The target is the ATP-dependent DNA ligase family profile domain-containing protein from Fictibacillus.

Target sequence: MRFMSSIPFKPMLPSLVSEIPSSADWIYETKYDGYRCIAKWTESNVTLLSRNGQNLNSVFPEVAERLISLTPSIRSCLPLVLDGELCILKSLYKATFEPLQKRGRLKNPEKIQYFSKLTPSTYVVFDMVHIRGETITDKPLFERKEMVKIVFDHLSDHLAENDRIALVPSHKESDQLWAHIKEENGEGIIAKVSGSTYDPGARTKKWVKIKNPQKGVFFITAYEKSNGFFHVAALQEGKPVLAGLFSHGMSPKERESLILIMKKNKVTEDARFITVSPSICVELGYLEIYKHQLRHPRFVAFRFDVSWEECTWEKILSRK

Starting minibinder sequence: MSRRDKIKKALKKLIKKFLNSSSSNFEEVYEDLREIFKSYGASPKEQNEFIIEFIEALAKYRK

Predicted complex (target, then binder):
């Protein structure tokens, strides 16, 4: 009938899209930047599995041990299999990946124990594929979500604020959620078709992700007259390294203001360029960095409060 | 007085200083502008709004 394969369970994967879908069929959730994690929970054991089926218990003992301690509270729901993300949370809208990655690379048991207390991770749950020994991947998402809520109702009296396990909030509207995610520099938003089944291992269009561009602060080096692009750089070991070009994201008044400031601050000007010494800092949004090149950079804000000497590649690459 | 009002007052003072000076050294104006935003903790949104207002005020003086 219904059965769990002996093969490692593979999580369902969202497809990347450029625009948030807006029909009544969708629900919306924060996309957290962490490790995808399948939790297999029985009366005798909790097993945390990475996307590739690697056991994470020894690396994230604070989560594994906490879930084990909660077993009595959910005994009537067992065995169950949860789908979620292991994260270090800044807020409901933002997780930070770099400290989590540092945790994930530790092999020394003493260091693992130390950092599990210093920078504890949280397992944020957004789905369930198995409850009371029954596979529920053939149920629509709204039914699986209701069953997740039943599990969390059993937990609720035992969970503290900022505990090691949390339920991901779902929303019927994207606008307010998206605004919060952008404000807090969150990773992105996930949209899911409410009536969709769970397709293990599939990259599906029933779950889509929209990335929030990354942000960094750079200093202006030049304005290119022929194409209207501003050139930006950051310091690597005290030396300017060009990061790319931008022209989008500015209002007409912001653009005119920047050009005027550059003309007043120019070092040289020829037929192609207005060149400035480093001084003017801007915050840019971008999709990613590849070999010190920004992908799709857009203007976010002037940063007159930042000195150009503070614009370093070390800081920019560590904000991921 | 609100933080926003303090920033506006500081910017008006800077505009007046620039207009009354025989020098048009924008680098000094830029440094003063940076110090205002830094010392009052202007947010990125506030900086965008104030720099536009500042440049527009200076443009009215230029003939």
């Amino acid at each position: 009938m219904r059965f769990m394969s002996s093969i490692p369970f593979k999580p369902m994967l969202p497809s990347l899209v450029s625009e948030i879908p807006s029909s009544a069929d969708w629900i919306y959730e924060t996309k957290y930047d962490g490790y995808r994690c399948i939790a297999k929970w029985t009366e005798s054991n909790v097993t945390l599995l990475s996307r590739n089926g690697q056991n994470l218990n020894s690396v994230f003992p604070e989560v594994a041990e906490r879930l084990i301690s909660l077993t009595p509270s959910i005994r009537s729901c067992l065995p169950l299999v949860l789908d979620g993300e292991l994260c270090i949370l800044k807020s409901l809208y933002k997780a930070t990946f770099e400290p989590l990655q540092k945790r994930g690379r530790l092999k020394n048991p003493e260091k693992i124990q130390y950092f599990s207390k210093l920078t504890p991770s949280t397992y944020v749950v957004f789905d369930m594929v198995h409850i009371r020994g029954e596979t529920i991947t053939d149920k629509p998402l709204f039914e699986r979500k209701e069953m997740v809520k039943i599990v969390f109702d059993h937990l609720s009296d035992h969970l503290a604020e900022n505990d090691r396990i949390a339920l991901v909030p779902s929303h019927k509207e994207s606008d307010q959620l998206w605004a919060h995610i952008k404000e807090e520099n969150g990773e992105g938003i996930i949209a899911k078709v409410s009536g969709s089944t769970y397709d293990p291992g599939a990259r599906t269009k029933k779950w889509v992700k929209i990335k929030n561009p990354q942000k960094g602060v750079f200093f202006i080096t030049a304005y290119e007259k022929s194409n209207g692009f501003f050139h930006v750089a950051a310091l690597q070991e005290g030396k300017p390294v060009l990061a790319g070009l931008f022209s989008h994201g500015m209002s007409p008044k912001e653009r005119e203001s920047l050009i005027l400031i550059m003309k007043k601050n120019k070092v040289t000007e020829d037929a192609r360029f207005i060149t400035v010494s480093p001084s003017i800092c801007v915050e840019l949004g971008y999709l990613e960095i590849y070999k010190h090149q920004l992908r799709h950079p857009r203007f976010v804000a002037f940063r007159f409060d930042v000195s150009w000497e503070e614009c370093t590649w070390e800081k920019i690459l560590s904000r991921k | 007085m609100s933080r926003r009002d303090k920033i506006k007052k500081a910017l008006k003072k800077l505009i007046k200083k620039f207009l009354n000076s025989s020098s048009s050294n924008f680098e000094e104006v830029y440094e003063d502008l940076r110090e205002i935003f830094k010392s009052y903790g202007a947010s990125p949104k506030e900086q965008n709004e104030f720099i536009i207002e500042f440049i527009e005020a200076l443009a009215k003086y230029r003939k």

All structures and changes in binding described here are computed predictions, with no measurement to confirm them.

## Step 1: Position 26

Mutating phenylalanine 26 to leucine, in helix 2 of the binder, is computed to be unfavorable. Neither the starting design nor the mutant can be placed reliably on the target, so contacts cannot explain the difference. The starting design remains the reference, the best design so far and the basis for the next mutation.

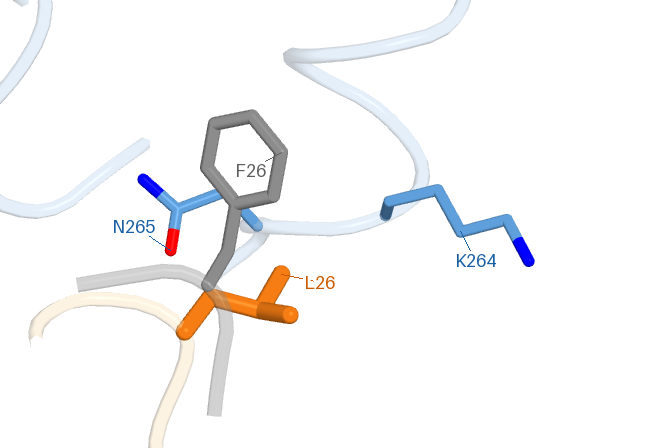
Phenylalanine 26 to leucine, with the old binder laid onto the new pose, showing the old side chain in gray, the new one in orange and target Lys264 and Asn265 in blue. In every panel, a dashed line is a polar contact in that particular model; some don't hold up in repeat predictions, and the text doesn't count them.

## Step 2: Position 48

Predicted affinity rises on changing asparagine 48 to threonine in binder helix 3. The binder now has a well-defined position, in which Thr48 rests against target Glu254 and Phe302 and hydrogen-bonds to the Phe302 backbone. Threonine carries both a hydroxyl and a methyl group, which may suit a site where a backbone partner lies beside an aromatic ring. This design becomes the reference.

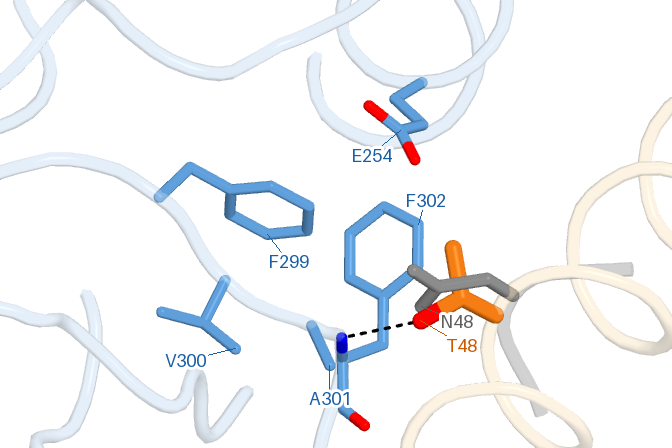
Asparagine 48 to threonine, with target Glu254, Ala301 and Phe302.

## Step 3: Positions 30 and 55

Tyrosine 30 to histidine in helix 2, together with isoleucine 55 to leucine in helix 3, leaves predicted affinity essentially unchanged. Binder Tyr30 hydrogen-bonds to the backbone of target Ser279 and Val306 and touches Ser279, Ile280 and Phe304. His30 keeps only the packing against Ser279 and Phe304, and binder Ile51 loses target Phe302. Leu55 meets the same target residues as isoleucine: Ser257, Leu260 and Ile261.

Either the lost contacts matter little or the two mutations offset each other. Neither is carried forward.

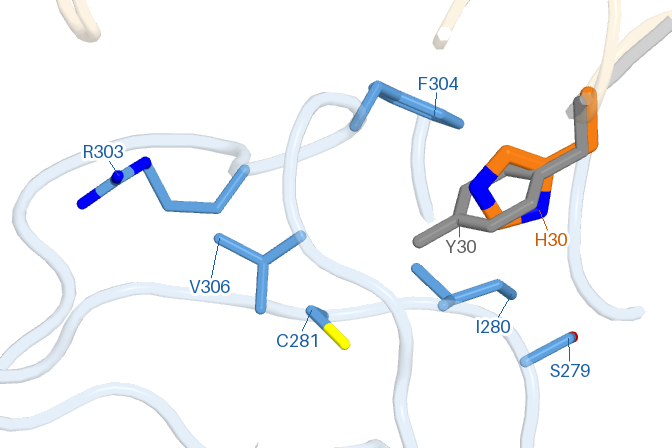
Tyrosine 30 to histidine, with target Ser279, Ile280, Phe304 and Val306.

## Step 4: Position 44

Proline 44 to arginine, in helix 3, is strongly disfavored by the calculation. The proline lies against target Arg303, whereas the mutant has no dependable binding geometry. Placing a long, positive side chain beside another arginine may be costly, as may giving up the rigidity of proline. The reference keeps Pro44.

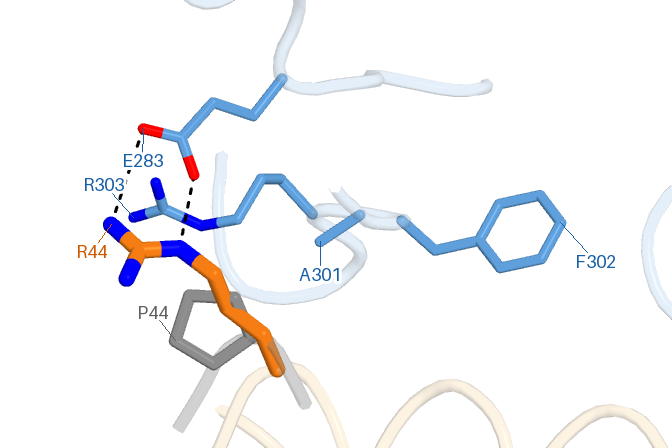
Proline 44 to arginine, with target Glu283, Ala301, Phe302 and Arg303.

## Step 5: Position 52

With isoleucine 52 to serine in helix 3, predicted affinity falls sharply. Ile52 leans on target Lys253 and Glu254, and without it the binder's placement becomes uncertain. Although both target residues are charged, their side chains have hydrocarbon stems, which isoleucine probably covers better than a small, polar serine can. The mutation is dropped.

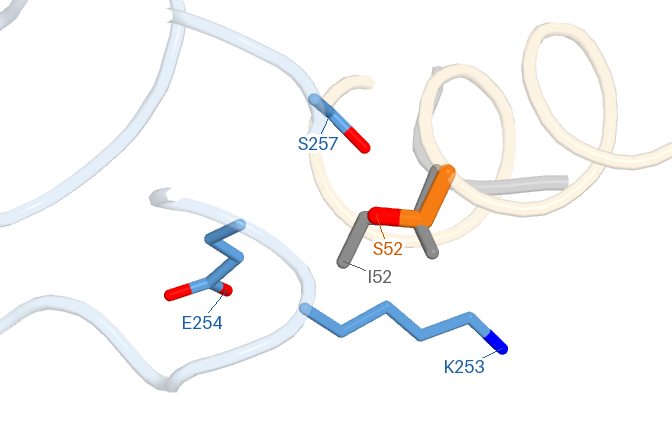
Isoleucine 52 to serine, with target Lys253, Glu254 and Ser257.

## Step 6: Positions 30 and 47

This step combines tyrosine 30 to phenylalanine with glutamine 47 to serine, and is computed to be highly unfavorable. In the reference, Gln47 on helix 3 hydrogen-bonds to the backbone of target Phe304 and Asp305, and also bonds to and packs against Asp305 itself. The double mutant yields no trustworthy complex.

Serine may be too short to reach those partners, while phenylalanine lacks the hydroxyl that tyrosine offers the target backbone. This step alone cannot separate the two effects, and the reference stands.

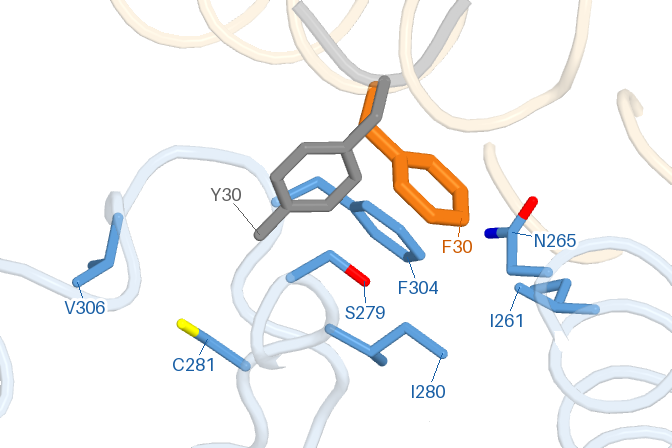
Tyrosine 30 to phenylalanine, with target Ile261, Asn265, Ser279, Ile280, Phe304 and Val306.

## Step 7: Position 52

Changing isoleucine 52 to histidine is heavily disfavored by the calculation. As with serine, the fit against target Lys253 and Glu254 gives way to an unresolved binding mode. Since a small polar residue and a larger polar ring both do poorly, the site seems to prefer aliphatic character over bulk alone. Ile52 stays.

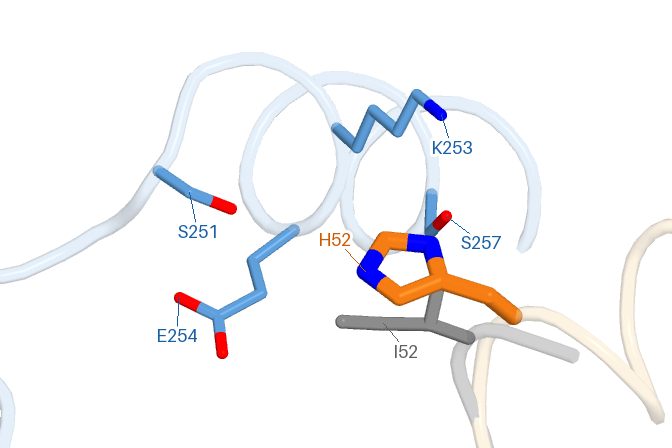
Isoleucine 52 to histidine, with target Ser251, Lys253, Glu254 and Ser257.

## Step 8: Positions 34 and 38

Two mutations are made in helix 2, arginine 34 to lysine and lysine 38 to glycine, and predicted affinity falls. Binder Arg34 lies along target Phe304, Asp305 and Ser307, and Lys38 also reaches Asp305. The mutant's position is too uncertain to assign contacts.

Lysine retains the charge of arginine but not its broad, flat end. Glycine removes a positive side chain near an aspartate and tends to destabilize helices. Either change could be responsible, and neither is kept.

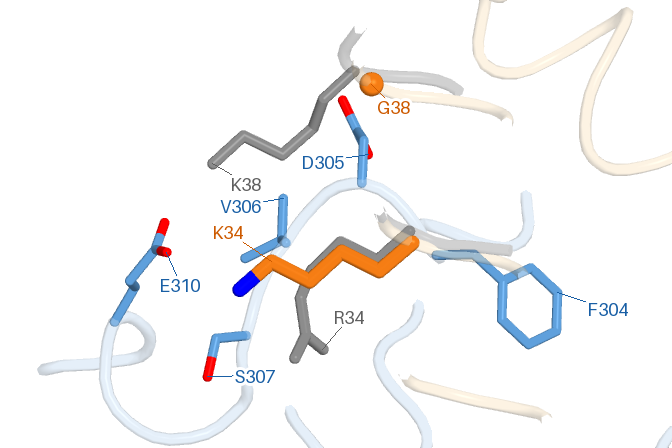
Arginine 34 to lysine and lysine 38 to glycine, with target Phe304, Asp305 and Ser307.

## Step 9: Position 30

Made alone, tyrosine 30 to phenylalanine is computed to be favorable. The hydrogen bonds to the backbone of target Ser279 and Val306 disappear, but the ring still packs against Ser279, Ile280 and Phe304 and now also reaches Ile261 and Asn265. Without its hydroxyl, it may settle more fully into this partly hydrophobic patch. Histidine in step 3 gives up the same bonds with no such gain in packing.

The Phe30 design becomes the reference. It differs from the step 6 design only at position 47, which points to glutamine 47 to serine as the cause of that large predicted loss.

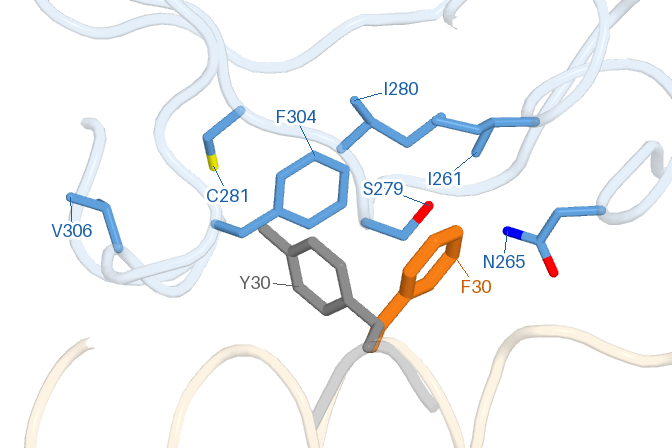
Tyrosine 30 to phenylalanine, with target Ile261, Asn265, Ser279, Ile280 and Phe304.

## Step 10: Position 44

Proline 44 to arginine is applied to the Phe30 reference, and predicted affinity falls steeply. Once the proline against target Arg303 is replaced, the binder again cannot be positioned with confidence. The wider packing at position 30 apparently does not compensate, and the reference is unchanged.

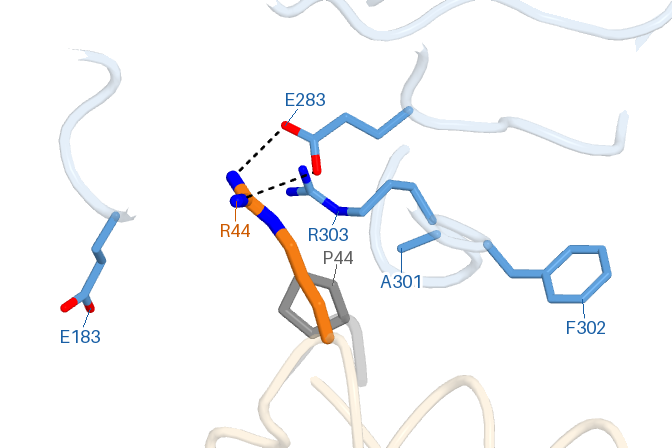
Proline 44 to arginine, with target Glu183, Glu283, Ala301 and Arg303.

## Step 11: Positions 51 and 55

The helix 3 pair of isoleucine 51 to phenylalanine and isoleucine 55 to methionine is favored by the calculation. Ile51 touches target Phe302 and Phe304. Phe51 keeps both and extends to Ser257 and Ile261, bridging the target's aromatic residues and its neighboring helix. Met55 covers target Ser257, Leu260 and Ile261, as isoleucine does.

The larger ring plausibly fills the space better, and flexible methionine may adapt around it, but neither mutation is tested alone. Both enter the reference.

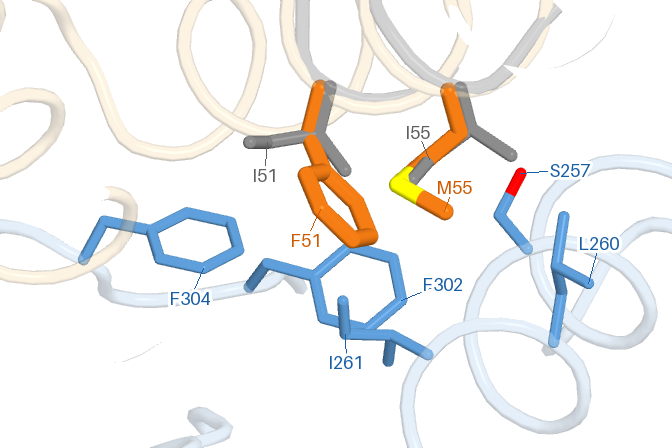
Isoleucine 51 to phenylalanine and isoleucine 55 to methionine, with target Ser257, Leu260, Ile261, Phe302 and Phe304.

## Step 12: Positions 26 and 27

When phenylalanine 26 to leucine is paired with glutamate 27 to aspartate in helix 2, predicted affinity rises. Leu26 meets the same target residues as Phe26, namely Ile261, Lys264 and Asn265, and neither acidic residue at position 27 makes a lasting contact. The contacts therefore do not explain the gain.

The same leucine mutation is disfavored in step 1, so the difference may come from Asp27 or from the mutations adopted in between. Both changes are carried forward.

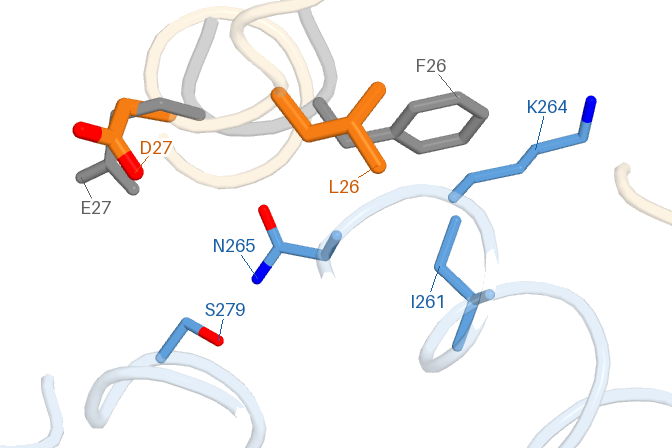
Phenylalanine 26 to leucine and glutamate 27 to aspartate, with target Ile261, Lys264, Asn265 and Ser279.

## Step 13: Position 47

Glutamine 47 to alanine is computed to be very unfavorable. Ala47 touches target Phe304, but the hydrogen bonds to Phe304 and Asp305 are gone. Binder Arg34 also loses target Asp305 and Ser307, and binder Phe30 loses target Asn265. A new contact between binder Glu56 and target Lys253 does not appear to make up for this.

Taken with the serine result, this suggests that glutamine anchors the target loop and helps hold nearby contacts in place. The reference retains Gln47.

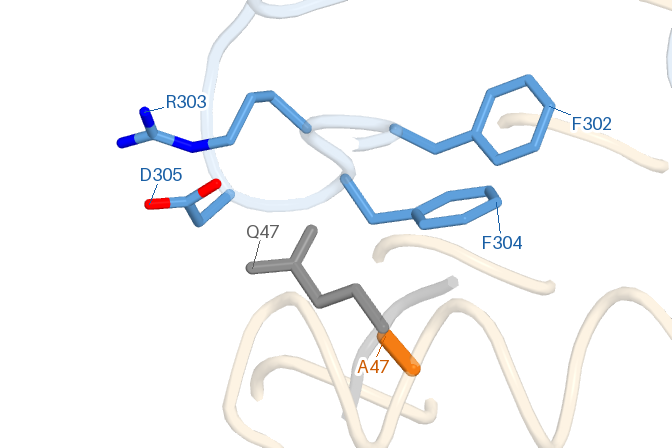
Glutamine 47 to alanine, with target Phe302, Arg303, Phe304 and Asp305.

## Step 14: Position 44

On the current reference, proline 44 to arginine is strongly disfavored by the calculation. This time the modelled complex is clear enough to inspect. Where proline touches only target Arg303, Arg44 also meets Ala301 and forms a salt bridge with Asp305, but its positive charge sits close to that of Arg303. Farther away, binder Leu26 trades target Lys264 for Ser279, and binder Phe30 loses Asn265 and Ser279.

Charge repulsion and the disturbed packing of helix 2 probably outweigh the salt bridge. The mutation is not adopted.

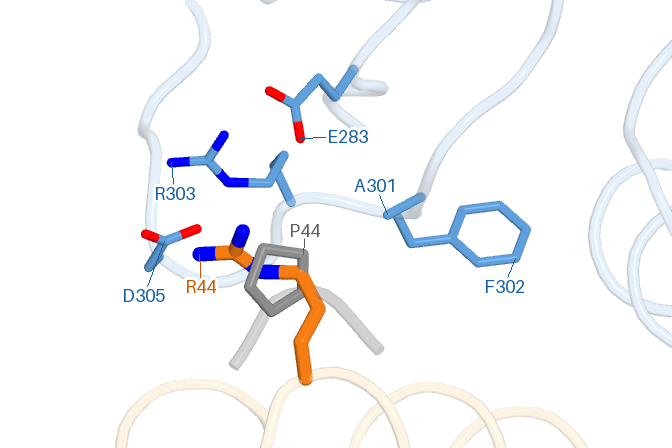
Proline 44 to arginine, with target Ala301, Arg303 and Asp305.

## Step 15: Position 59

Alanine 59 to aspartate, in helix 3, is computed to be about neutral. Ala59 has no persistent contact, and Asp59 only grazes target Leu260, while binder Arg34 loses touch with target Ser307. The position seems to lie at the rim of the interface, where a charge can stay exposed to water. The reference keeps Ala59.

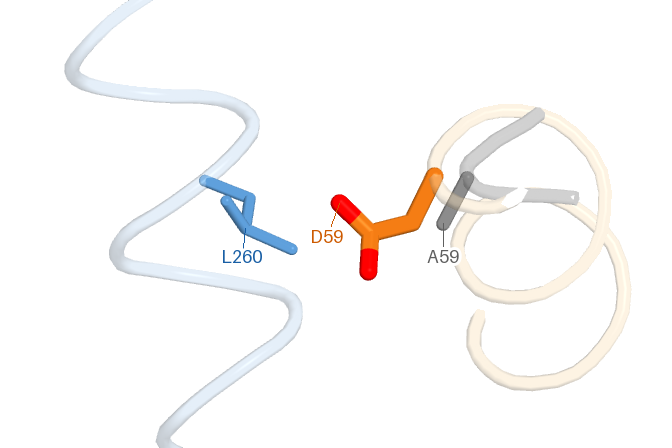
Alanine 59 to aspartate, with target Leu260.

## Step 16: Positions 34 and 47

Arginine 34 to isoleucine is combined with glutamine 47 to leucine, and predicted affinity falls a long way. Both original residues engage the target loop around Phe304 and Asp305, and no reliable placement emerges without them. Leucine is close to glutamine in size, but its side chain cannot form hydrogen bonds, and isoleucine lacks the reach and charge of arginine. The loss fits the other results at position 47, though it cannot be assigned to either mutation alone. Both are discarded.

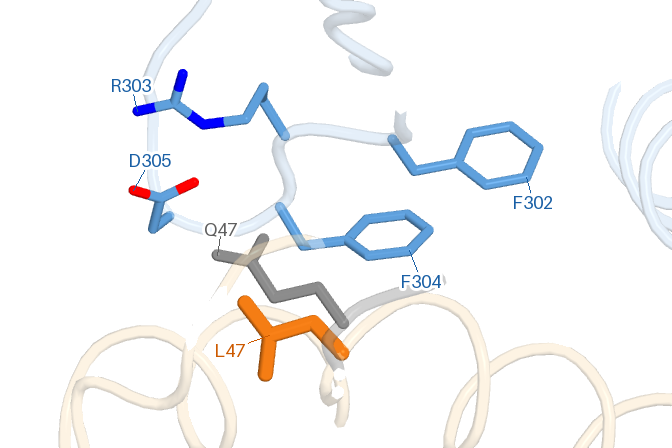
Glutamine 47 to leucine, with target Phe302, Arg303, Phe304 and Asp305.

## The resulting design

The best design overall is the reference from step 12, with a confidently modelled interface and a predicted affinity far above that of the start. It differs from the start by Leu26, Asp27, Phe30, Thr48, Phe51 and Met55.

Final sequence: MSRRDKIKKALKKLIKKFLNSSSSNLDEVFEDLREIFKSYGASPKEQTEFFIEFMEALAKYRK

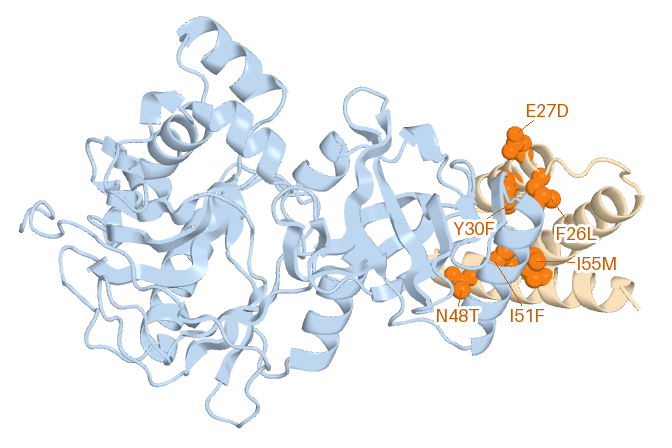
The whole final complex, with the target in pale blue, the binder in pale orange and the side chains that differ from the start as orange spheres.

## What this target wants from a binder

The predictions favor a hydrophobic face spread across binder helices 2 and 3 and centered on target Ile261 and Phe304. Binder Phe30 and Phe51 each reach both residues with an aromatic ring. Binder Leu26 and Met55 cover the target helix, at positions that appear to accept more than one nonpolar side chain. Binder Leu33 and Phe37, which are never varied, add packing against target Phe304.

Around this core, the calculation favors polar side chains that can bond to the target backbone: glutamine at 47 for Phe304 and Asp305, and threonine at 48 for Phe302. It also favors keeping proline at 44 against target Arg303, isoleucine at 52 against target Lys253 and Glu254, and the basic pair Arg34 and Lys38 beside target Asp305. Binder Glu56 forms a modelled salt bridge with target Lys253, though its contribution is untested.

The changes to avoid, according to the predictions, are arginine at 44, serine or histidine at 52, and side chains at 47 that cannot reproduce the hydrogen bonds of glutamine.